# Side-chain changes in an antibody Fv against a peptidyl-prolyl isomerase

The starting design is an antibody Fv modelled against a peptidyl-prolyl cis-trans isomerase from Actinomycetota, with both of its chains touching the target.

Target sequence: MPVKKGDTVFVHYSGKLEDGMEFDSSEGRDPLAFEVGSGQVVLGFDEAVIGMEEGEKKDVTISPENGYGEYKQELMKDFSRSMLGTNQVTEGQTVQLQTPDDQVVSATVYKLSDDVVTFDFNHPLAGKTLCFEIELVGIK

Starting design: VH: EVQLQQSGPDLVKPGASVKISCKTSGYTSLFYIYHWVKQSHGKSLEWIGGIDFYFGYTSYNQKFKDKATMTVDKSSSTGYMELRSLTSEDSAVYYCTRSRGFERNSGVFEYWGQGTLVTVSS VL: DIQMTQTTSSLSASLGDRVTITCSASQGISNNLNWYQQKPDGTVKLLIYYTDTLASGVPSRFSGSGSGTDYSLTISNLEPEDIATYYCQQLKSAPATFGGGTKLEIK

Backbone model:
Amino acid sequence: MPVKKGDTVFVHYSGKLEDGMEFDSSEGRDPLAFEVGSGQVVLGFDEAVIGMEEGEKKDVTISPENGYGEYKQELMKDFSRSMLGTNQVTEGQTVQLQTPDDQVVSATVYKLSDDVVTFDFNHPLAGKTLCFEIELVGIK
Amino acid sequence: EVQLQQSGPDLVKPGASVKISCKTSGYTSLFYIYHWVKQSHGKSLEWIGGIDFYFGYTSYNQKFKDKATMTVDKSSSTGYMELRSLTSEDSAVYYCTRSRGFERNSGVFEYWGQGTLVTVSS
Amino acid sequence: DIQMTQTTSSLSASLGDRVTITCSASQGISNNLNWYQQKPDGTVKLLIYYTDTLASGVPSRFSGSGSGTDYSLTISNLEPEDIATYYCQQLKSAPATFGGGTKLEIK
Repeated sequence: MPVKKGDTVFVHYSGKLEDGMEFDSSEGRDPLAFEVGSGQVVLGFDEAVIGMEEGEKKDVTISPENGYGEYKQELMKDFSRSMLGTNQVTEGQTVQLQTPDDQVVSATVYKLSDDVVTFDFNHPLAGKTLCFEIELVGIK
Repeated sequence: EVQLQQSGPDLVKPGASVKISCKTSGYTSLFYIYHWVKQSHGKSLEWIGGIDFYFGYTSYNQKFKDKATMTVDKSSSTGYMELRSLTSEDSAVYYCTRSRGFERNSGVFEYWGQGTLVTVSS
Repeated sequence: DIQMTQTTSSLSASLGDRVTITCSASQGISNNLNWYQQKPDGTVKLLIYYTDTLASGVPSRFSGSGSGTDYSLTISNLEPEDIATYYCQQLKSAPATFGGGTKLEIK
């Protein structure tokens, strides 16, 4: 029976960005298992498996909207370097910041200058197109 | 083959902090989550939290949010967990384990480190 | 939080026996259940994921079953290397939670 929302599926996959960088693969590993429509994977991947039959292979291009979202320039924010105090950080480092409402968020140190630190609060794959090859191994 | 190598055992005093390391070697994807799991002597396993290796996002078990801090070092493929304000109740074996970064929930813990014994002496 | 319960904390069996270890969840987990083996030396490995799928390298004498809130792990032909503690773990929702473990000993 074809995959439907609520099924648990087992897949092999390979994932690349548009520039050809492979970011993940199930090669040499057990199949990925997830419940379709549960939010365990990005929306475009969830949608791609609906209607697949066991043994079917499918190439999928997932737009940012259906992946990790569009890149948002307003989430690139400058702060005074003094907020770091004596902490040492480097460009490209991921840091954990506490919001005023006591939430912990992650950001990437985008740029350091003498006076300013720029944090990027975007998901690192925001604005990226995801290219997958998916093989449906099983449905449960 | 992916292997997780944890730092060696620690004997620490109450009120101190300890930082445990977990280094990944072997073939691996870019997207995985380090998880930390506590096992008190002869007891069950408790999930402390997880940190996305590539993206740095964290999720903590509410029970441990004031006790543990997780970090990663991408250049060395190493995850860290710092335990602070140690008491005798923090004496345990601590495991690192990994799940796929593609999974957003608890995940399947595919690879396990050998465990790190932490002993808090009075 | 979803609570996982293994009511049998310790189990003794003879070599060659068929052994069944049970695990229940405080609410339905839709087969989002894994089994782990912890050897006496502390080594932990994944045995079964998503109720009944064997992880790579796990002998076929291990099997899993269940649905809803009730799950089990079966060893069909007990061998000496199966001396271990077995834990279930749900992955339906955060936080990840484990059963209390079932220690298996050979008579």

Binder residues carry H: for the heavy chain or L: for the light chain, and target residues carry no prefix. Numbering is sequential along each chain. CDR-H3 sets H:Phe102 among the hydrophobic Leu32, Val41, Phe45 and Phe132. CDR-H1 meets Phe23 and Asp24, CDR-H2 lies against Ser106 and His123 to Leu125, and the light chain covers Phe10 and its surroundings. All structures and binding outcomes here are predictions, with no experimental measurement behind them.

## H:Arg100 to Ile

Carrying H:Arg100 to Ile, the binder forms a predicted interaction weaker than that of the starting design, which remains the running best. This CDR-H3 arginine sits near the like charge of Arg29, yet rests against Arg29 and Leu32 and hydrogen bonds to the Asp30 backbone. The isoleucine variant cannot be placed reliably, suggesting that those contacts outweigh any repulsion.

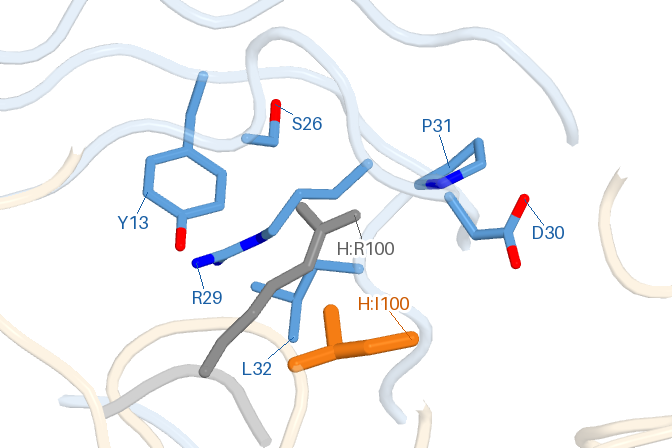
H:Arg100 to Ile is shown with the old side chain gray, the new one orange and target residues, including Arg29, Asp30 and Leu32, blue. Throughout, dashed lines are the polar contacts of just the one model drawn; only those that persist from model to model count as bonds in the text.

## L:Ala55 to Gly

With L:Ala55 to Gly in place, the binder is predicted to roughly match the running best, and the change is not kept. Either residue only grazes Asp30 from CDR-L2, so the methyl group probably contributes little. Heavy-chain hydrogen bonds to His123 and Gln96 disappear without evident cost.

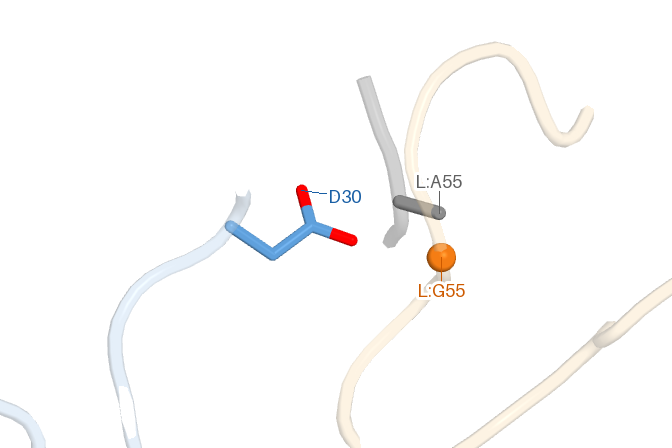
L:Ala55 to Gly is shown beside Asp30.

## H:Phe102 to Tyr

For the H:Phe102 to Tyr variant, the predicted affinity declines, and phenylalanine stays. Its contacts with Leu32, Val41, Phe45 and Phe132 give way to an uncertain binding arrangement. A likely reason is that this nonpolar pocket offers little compensation for stripping water from a hydroxyl group.

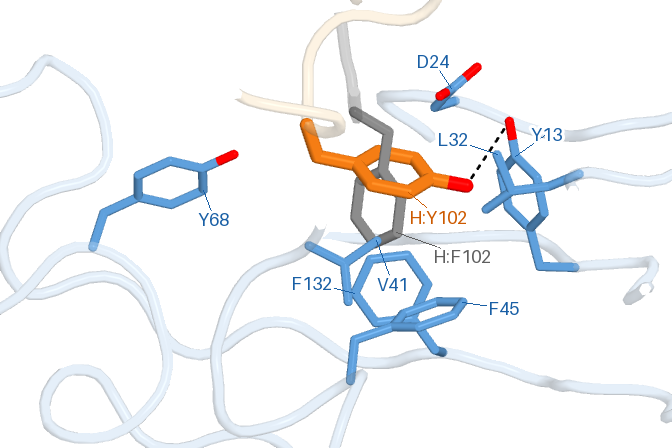
H:Phe102 to Tyr is shown with Leu32, Val41, Phe45 and Phe132.

## H:Arg104 to Leu, H:Asn105 to Tyr and L:Tyr49 to Val

Carrying these three changes, the binder is expected to bind more weakly than the running best, so none is retained. Beforehand, H:Arg104 in CDR-H3 lies against Gln40 and pairs with its backbone, while H:Asn105 only brushes it. The framework residue L:Tyr49 contacts Phe10, Asp30 and Ala33 and hydrogen bonds to the Pro31 backbone. The variant has no dependable pose, and the decline cannot be assigned to one change.

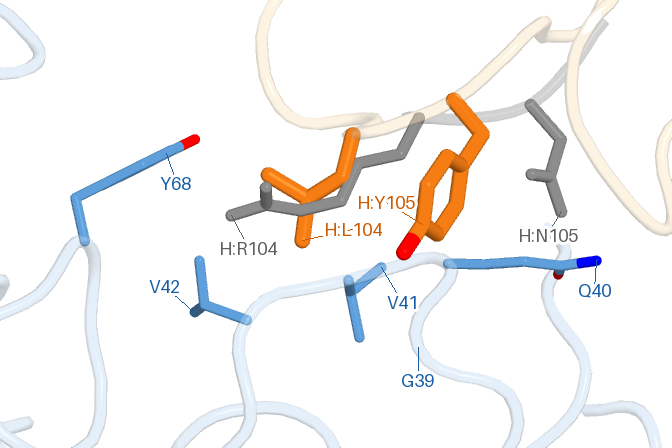
H:Arg104 to Leu and H:Asn105 to Tyr are shown near Gly39, Gln40 and Val41.

## L:Thr53 to Trp

With L:Thr53 to Trp in place, the binder far outperforms the running best in the predictions and replaces it. The CDR-L2 threonine touches Phe10 and hydrogen bonds to Lys140. Tryptophan gives up that bond but spreads across Phe10, Pro31 and Val137. Burying this nonpolar patch plausibly more than repays the loss, along with that of hydrogen bonds from H:Tyr57 to His123 and from the L:Ser56 side chain to Asp30.

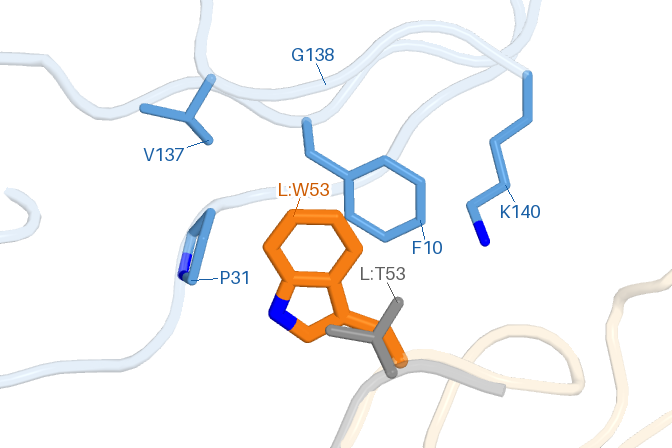
L:Thr53 to Trp is shown with Phe10, Pro31, Val137 and Lys140.

## H:Phe31 to Val

For the H:Phe31 to Val variant, the computed affinity falls, and the change is dropped. In CDR-H1, phenylalanine reaches Phe23, Asp24 and Leu125, whereas valine keeps only Phe23, adding a backbone hydrogen bond to it. H:Arg104 also loses its hold on Gln40, although the light chain gains contacts. Valine may be too short to fill this site.

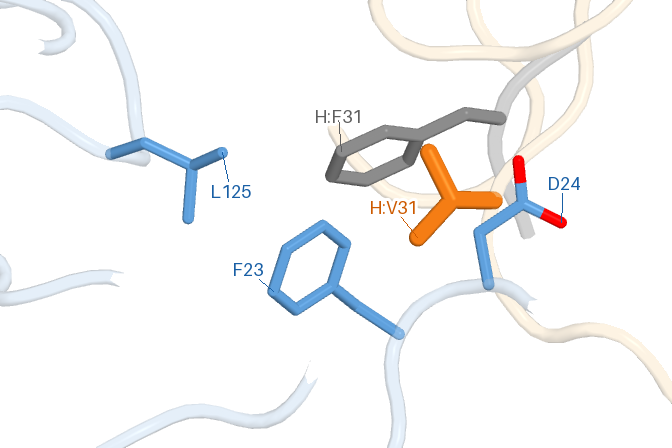
H:Phe31 to Val is shown with Phe23, Asp24 and Leu125.

## H:Tyr54 to Gln, H:Arg100 to Leu and H:Arg104 to Asn

Carrying this set, the binder forms a far weaker modelled interaction than the running best, which stands. H:Leu100 merely touches Asp30, without the arginine's hydrogen bond or its contacts with Arg29 and Leu32. H:Asn104 loses the hydrogen bonds to the backbone of Gly39 to Val41, and H:Gln54 in CDR-H2 loses only marginal contacts. H:Glu110 also ends up near the like charge of Asp30. Removing the arginines is a plausible cause, though neither change is isolated.

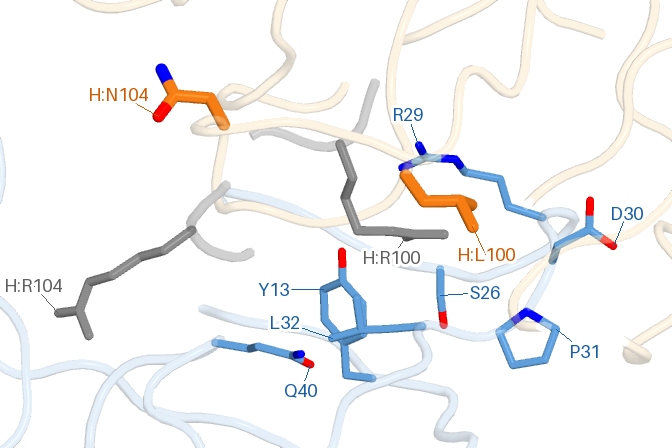
H:Arg100 to Leu and H:Arg104 to Asn are shown with Arg29, Asp30, Leu32 and Gln40.

## H:Phe31 to His, H:Ile51 to Val and H:Gly56 to Arg

With these changes in place, the binder is predicted to underperform the running best by a wide margin, and all are discarded. H:His31 hydrogen bonds to Asp24 but leaves Phe23 and Leu125, while H:Ser29 lets go of Asp24. In CDR-H2, H:Arg56 keeps the backbone bond to Ser106 and adds contact with Thr94, and neither H:Ile51 nor H:Val51 steadily touches the target. Lost nonpolar packing in CDR-H1 may contribute, but the effects cannot be separated.

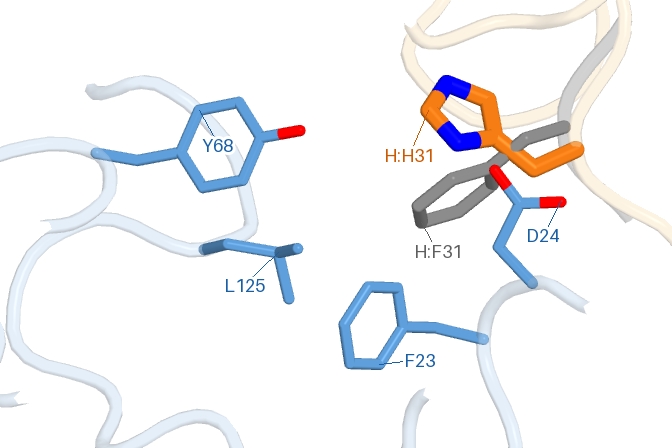
H:Phe31 to His is shown with Phe23, Asp24, Tyr68 and Leu125.

## H:Phe102 to Leu

For the H:Phe102 to Leu variant, the predicted affinity improves, making it the running best. Leucine keeps Leu32 and Phe132 and exchanges Val41 and Phe45 for Tyr13. Among other shifts, H:Arg104 reaches Val42 and L:Tyr50 reaches Phe34. A smaller, more flexible side chain that is still nonpolar may let the loop settle better into the pocket.

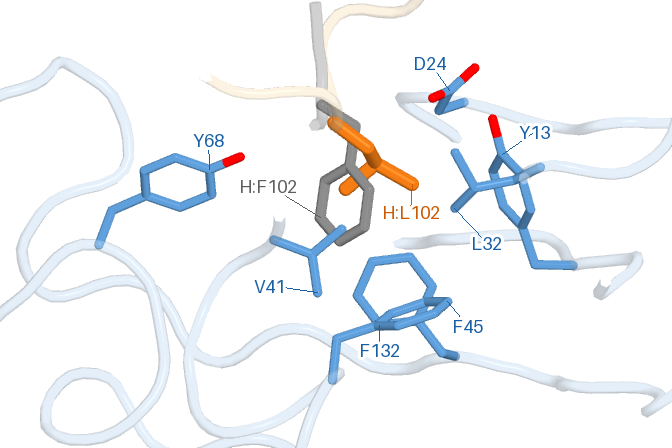
H:Phe102 to Leu is shown with Tyr13, Leu32, Phe45 and Phe132.

## L:Asp52 to Glu

Carrying L:Asp52 to Glu, the binder has a weaker computed interaction than the running best, so aspartate stays. Both CDR-L2 acids lie against Lys140 and form a salt bridge with it. The contacts do not explain the difference.

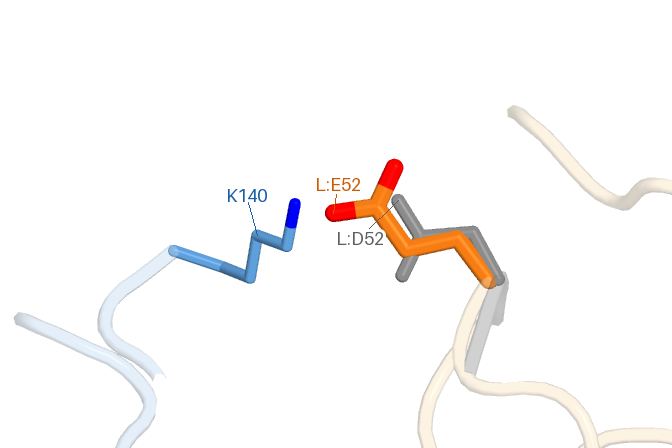
L:Asp52 to Glu is shown beside Lys140.

## H:Tyr54 to Leu, H:Thr58 to Val and L:Asn32 to Lys

With all three in place, the binder is predicted to outperform the running best, and they are carried forward. H:Leu54 meets Pro124 where tyrosine has no lasting contact, and H:Val58 adds Val104 to its contact with Gln96. In CDR-L1, L:Lys32 trades a hydrogen bond to Gln40 for a salt bridge with Glu35. H:Phe55 and H:Tyr57 lose some contacts. Added nonpolar packing in CDR-H2 and the new charge pair could both help, but their shares are unknown.

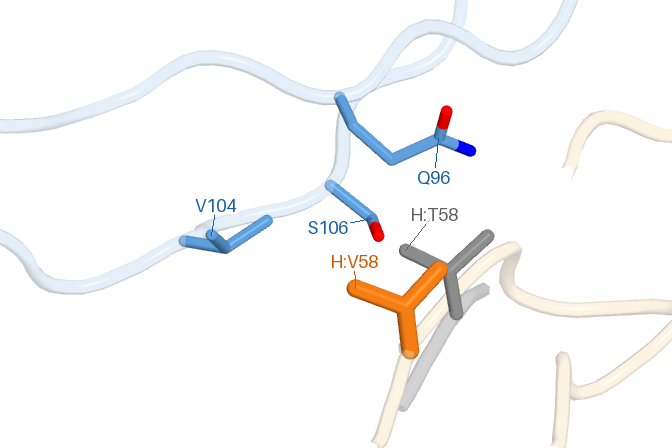
H:Thr58 to Val is shown with Gln96, Val104 and Ser106.

## H:Leu102 to Tyr

For the H:Leu102 to Tyr variant, the modelled affinity declines, and leucine is retained. Tyrosine leaves Tyr13, Leu32 and Phe132 to touch and hydrogen bond with Tyr68, while H:Arg104 releases Gln40. As with the earlier tyrosine variant, the pocket appears to disfavor a polar tip.

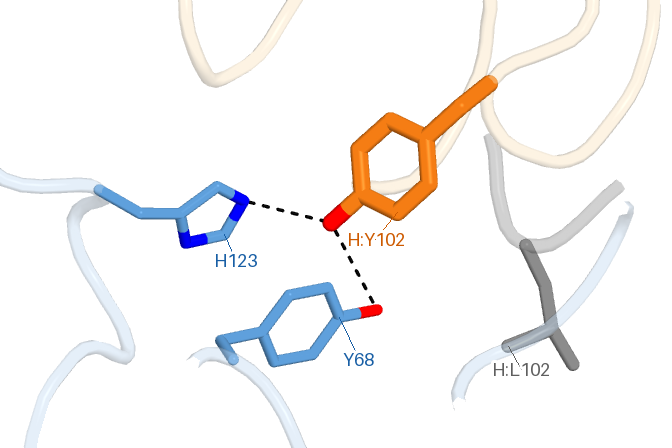
H:Leu102 to Tyr is shown near Tyr68 and His123, with the old binder laid onto the new pose.

## H:Tyr57 to Asn, L:Tyr49 to Thr and L:Trp53 to Phe

Carrying these changes, the binder forms a predicted interaction that about matches that of the running best, which is kept. H:Asn57 hydrogen bonds to Ser106, which tyrosine only skims. L:Thr49 retains just a faint contact with Phe10, and L:Phe53 holds Phe10 and Pro31 but not Val137, Gly138 or Lys140. The gains may offset the losses, or the lost contacts may matter little.

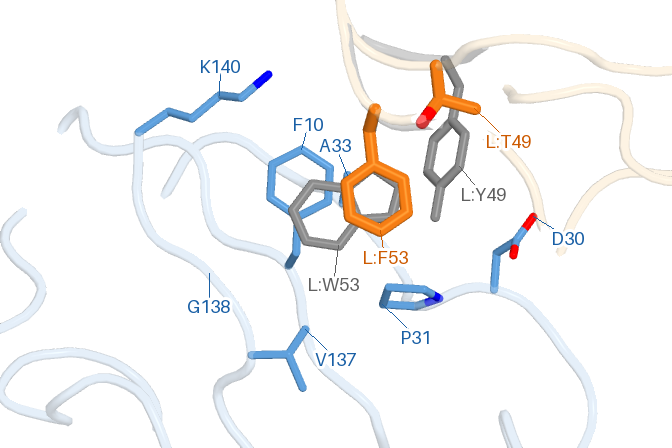
L:Trp53 to Phe and L:Tyr49 to Thr are shown with Phe10, Pro31, Ala33 and Val137.

## L:Tyr50 to Ser

With L:Tyr50 to Ser in place, the binder is expected to perform much like the running best, and tyrosine stays. The CDR-L2 ring contacts Thr8, Phe10 and Ala33 and hydrogen bonds to Gln40. Serine keeps Phe10 and forms hydrogen bonds to Lys140, which may compensate for its smaller surface.

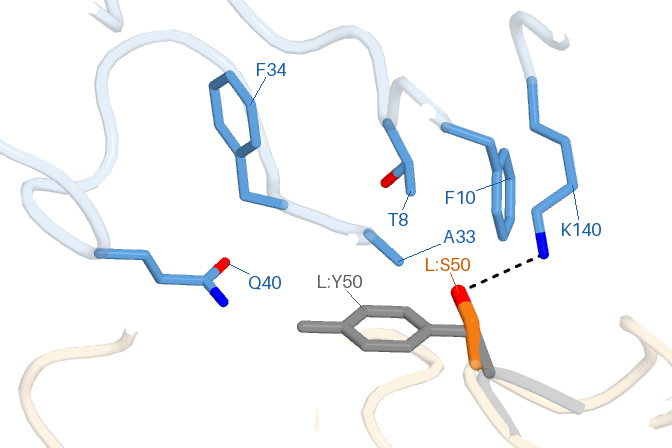
L:Tyr50 to Ser is shown with Thr8, Phe10, Gln40 and Lys140.

## H:Phe31 to Leu

For the H:Phe31 to Leu variant, the predicted affinity improves, and the change is adopted. Leucine gives up Tyr68 and Leu125 but holds both Phe23 and Asp24, unlike valine or histidine. Neighboring H:Leu30 now rests on Phe23 and pairs with its backbone, and the H:Phe55 backbone bonds to Ser106. Leucine may be long enough to fill the site while letting CDR-H1 approach more closely.

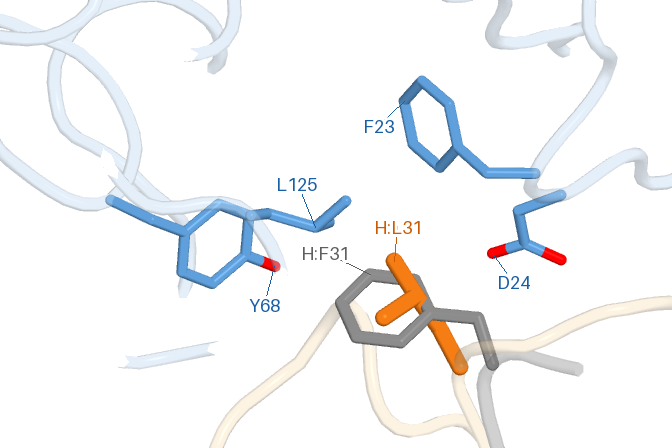
H:Phe31 to Leu is shown with Phe23, Asp24, Tyr68 and Leu125.

## The final design and what the predictions favor

The overall best design carries H:Leu31, H:Leu54, H:Val58, H:Leu102, L:Lys32 and L:Trp53. It is predicted to bind far better than the starting design, through a confidently modelled interface.

Final design: VH: EVQLQQSGPDLVKPGASVKISCKTSGYTSLLYIYHWVKQSHGKSLEWIGGIDFLFGYVSYNQKFKDKATMTVDKSSSTGYMELRSLTSEDSAVYYCTRSRGLERNSGVFEYWGQGTLVTVSS VL: DIQMTQTTSSLSASLGDRVTITCSASQGISNKLNWYQQKPDGTVKLLIYYTDWLASGVPSRFSGSGSGTDYSLTISNLEPEDIATYYCQQLKSAPATFGGGTKLEIK

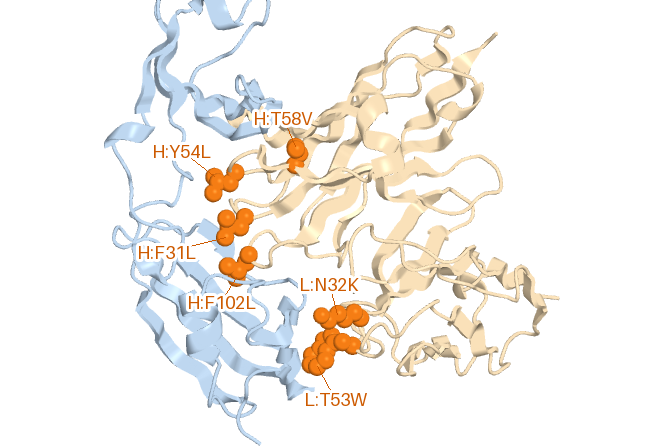
The final complex shows the target in pale blue and the binder in pale orange, with changed side chains as orange spheres.

The predictions favor nonpolar side chains sized to their sites: leucine at H:102 in the pocket of Tyr13, Leu32, Phe45 and Phe132, leucine at H:31 against Phe23 and Asp24, and a large aromatic at L:53 over Phe10 and Pro31. H:Leu54, H:Val58 and L:Lys32 are supported only as a group.

Around these sites, the favored design keeps H:Arg100 and H:Arg104 bonded to the target backbone, although H:Arg104 is never changed alone. It also pairs charges with Arg29, Glu35 and Lys140. Positions L:50 and L:55 appear to tolerate smaller residues. The predictions argue against tyrosine at H:102, valine at H:31, aliphatic replacements for H:Arg100 and lengthening L:Asp52 to glutamate.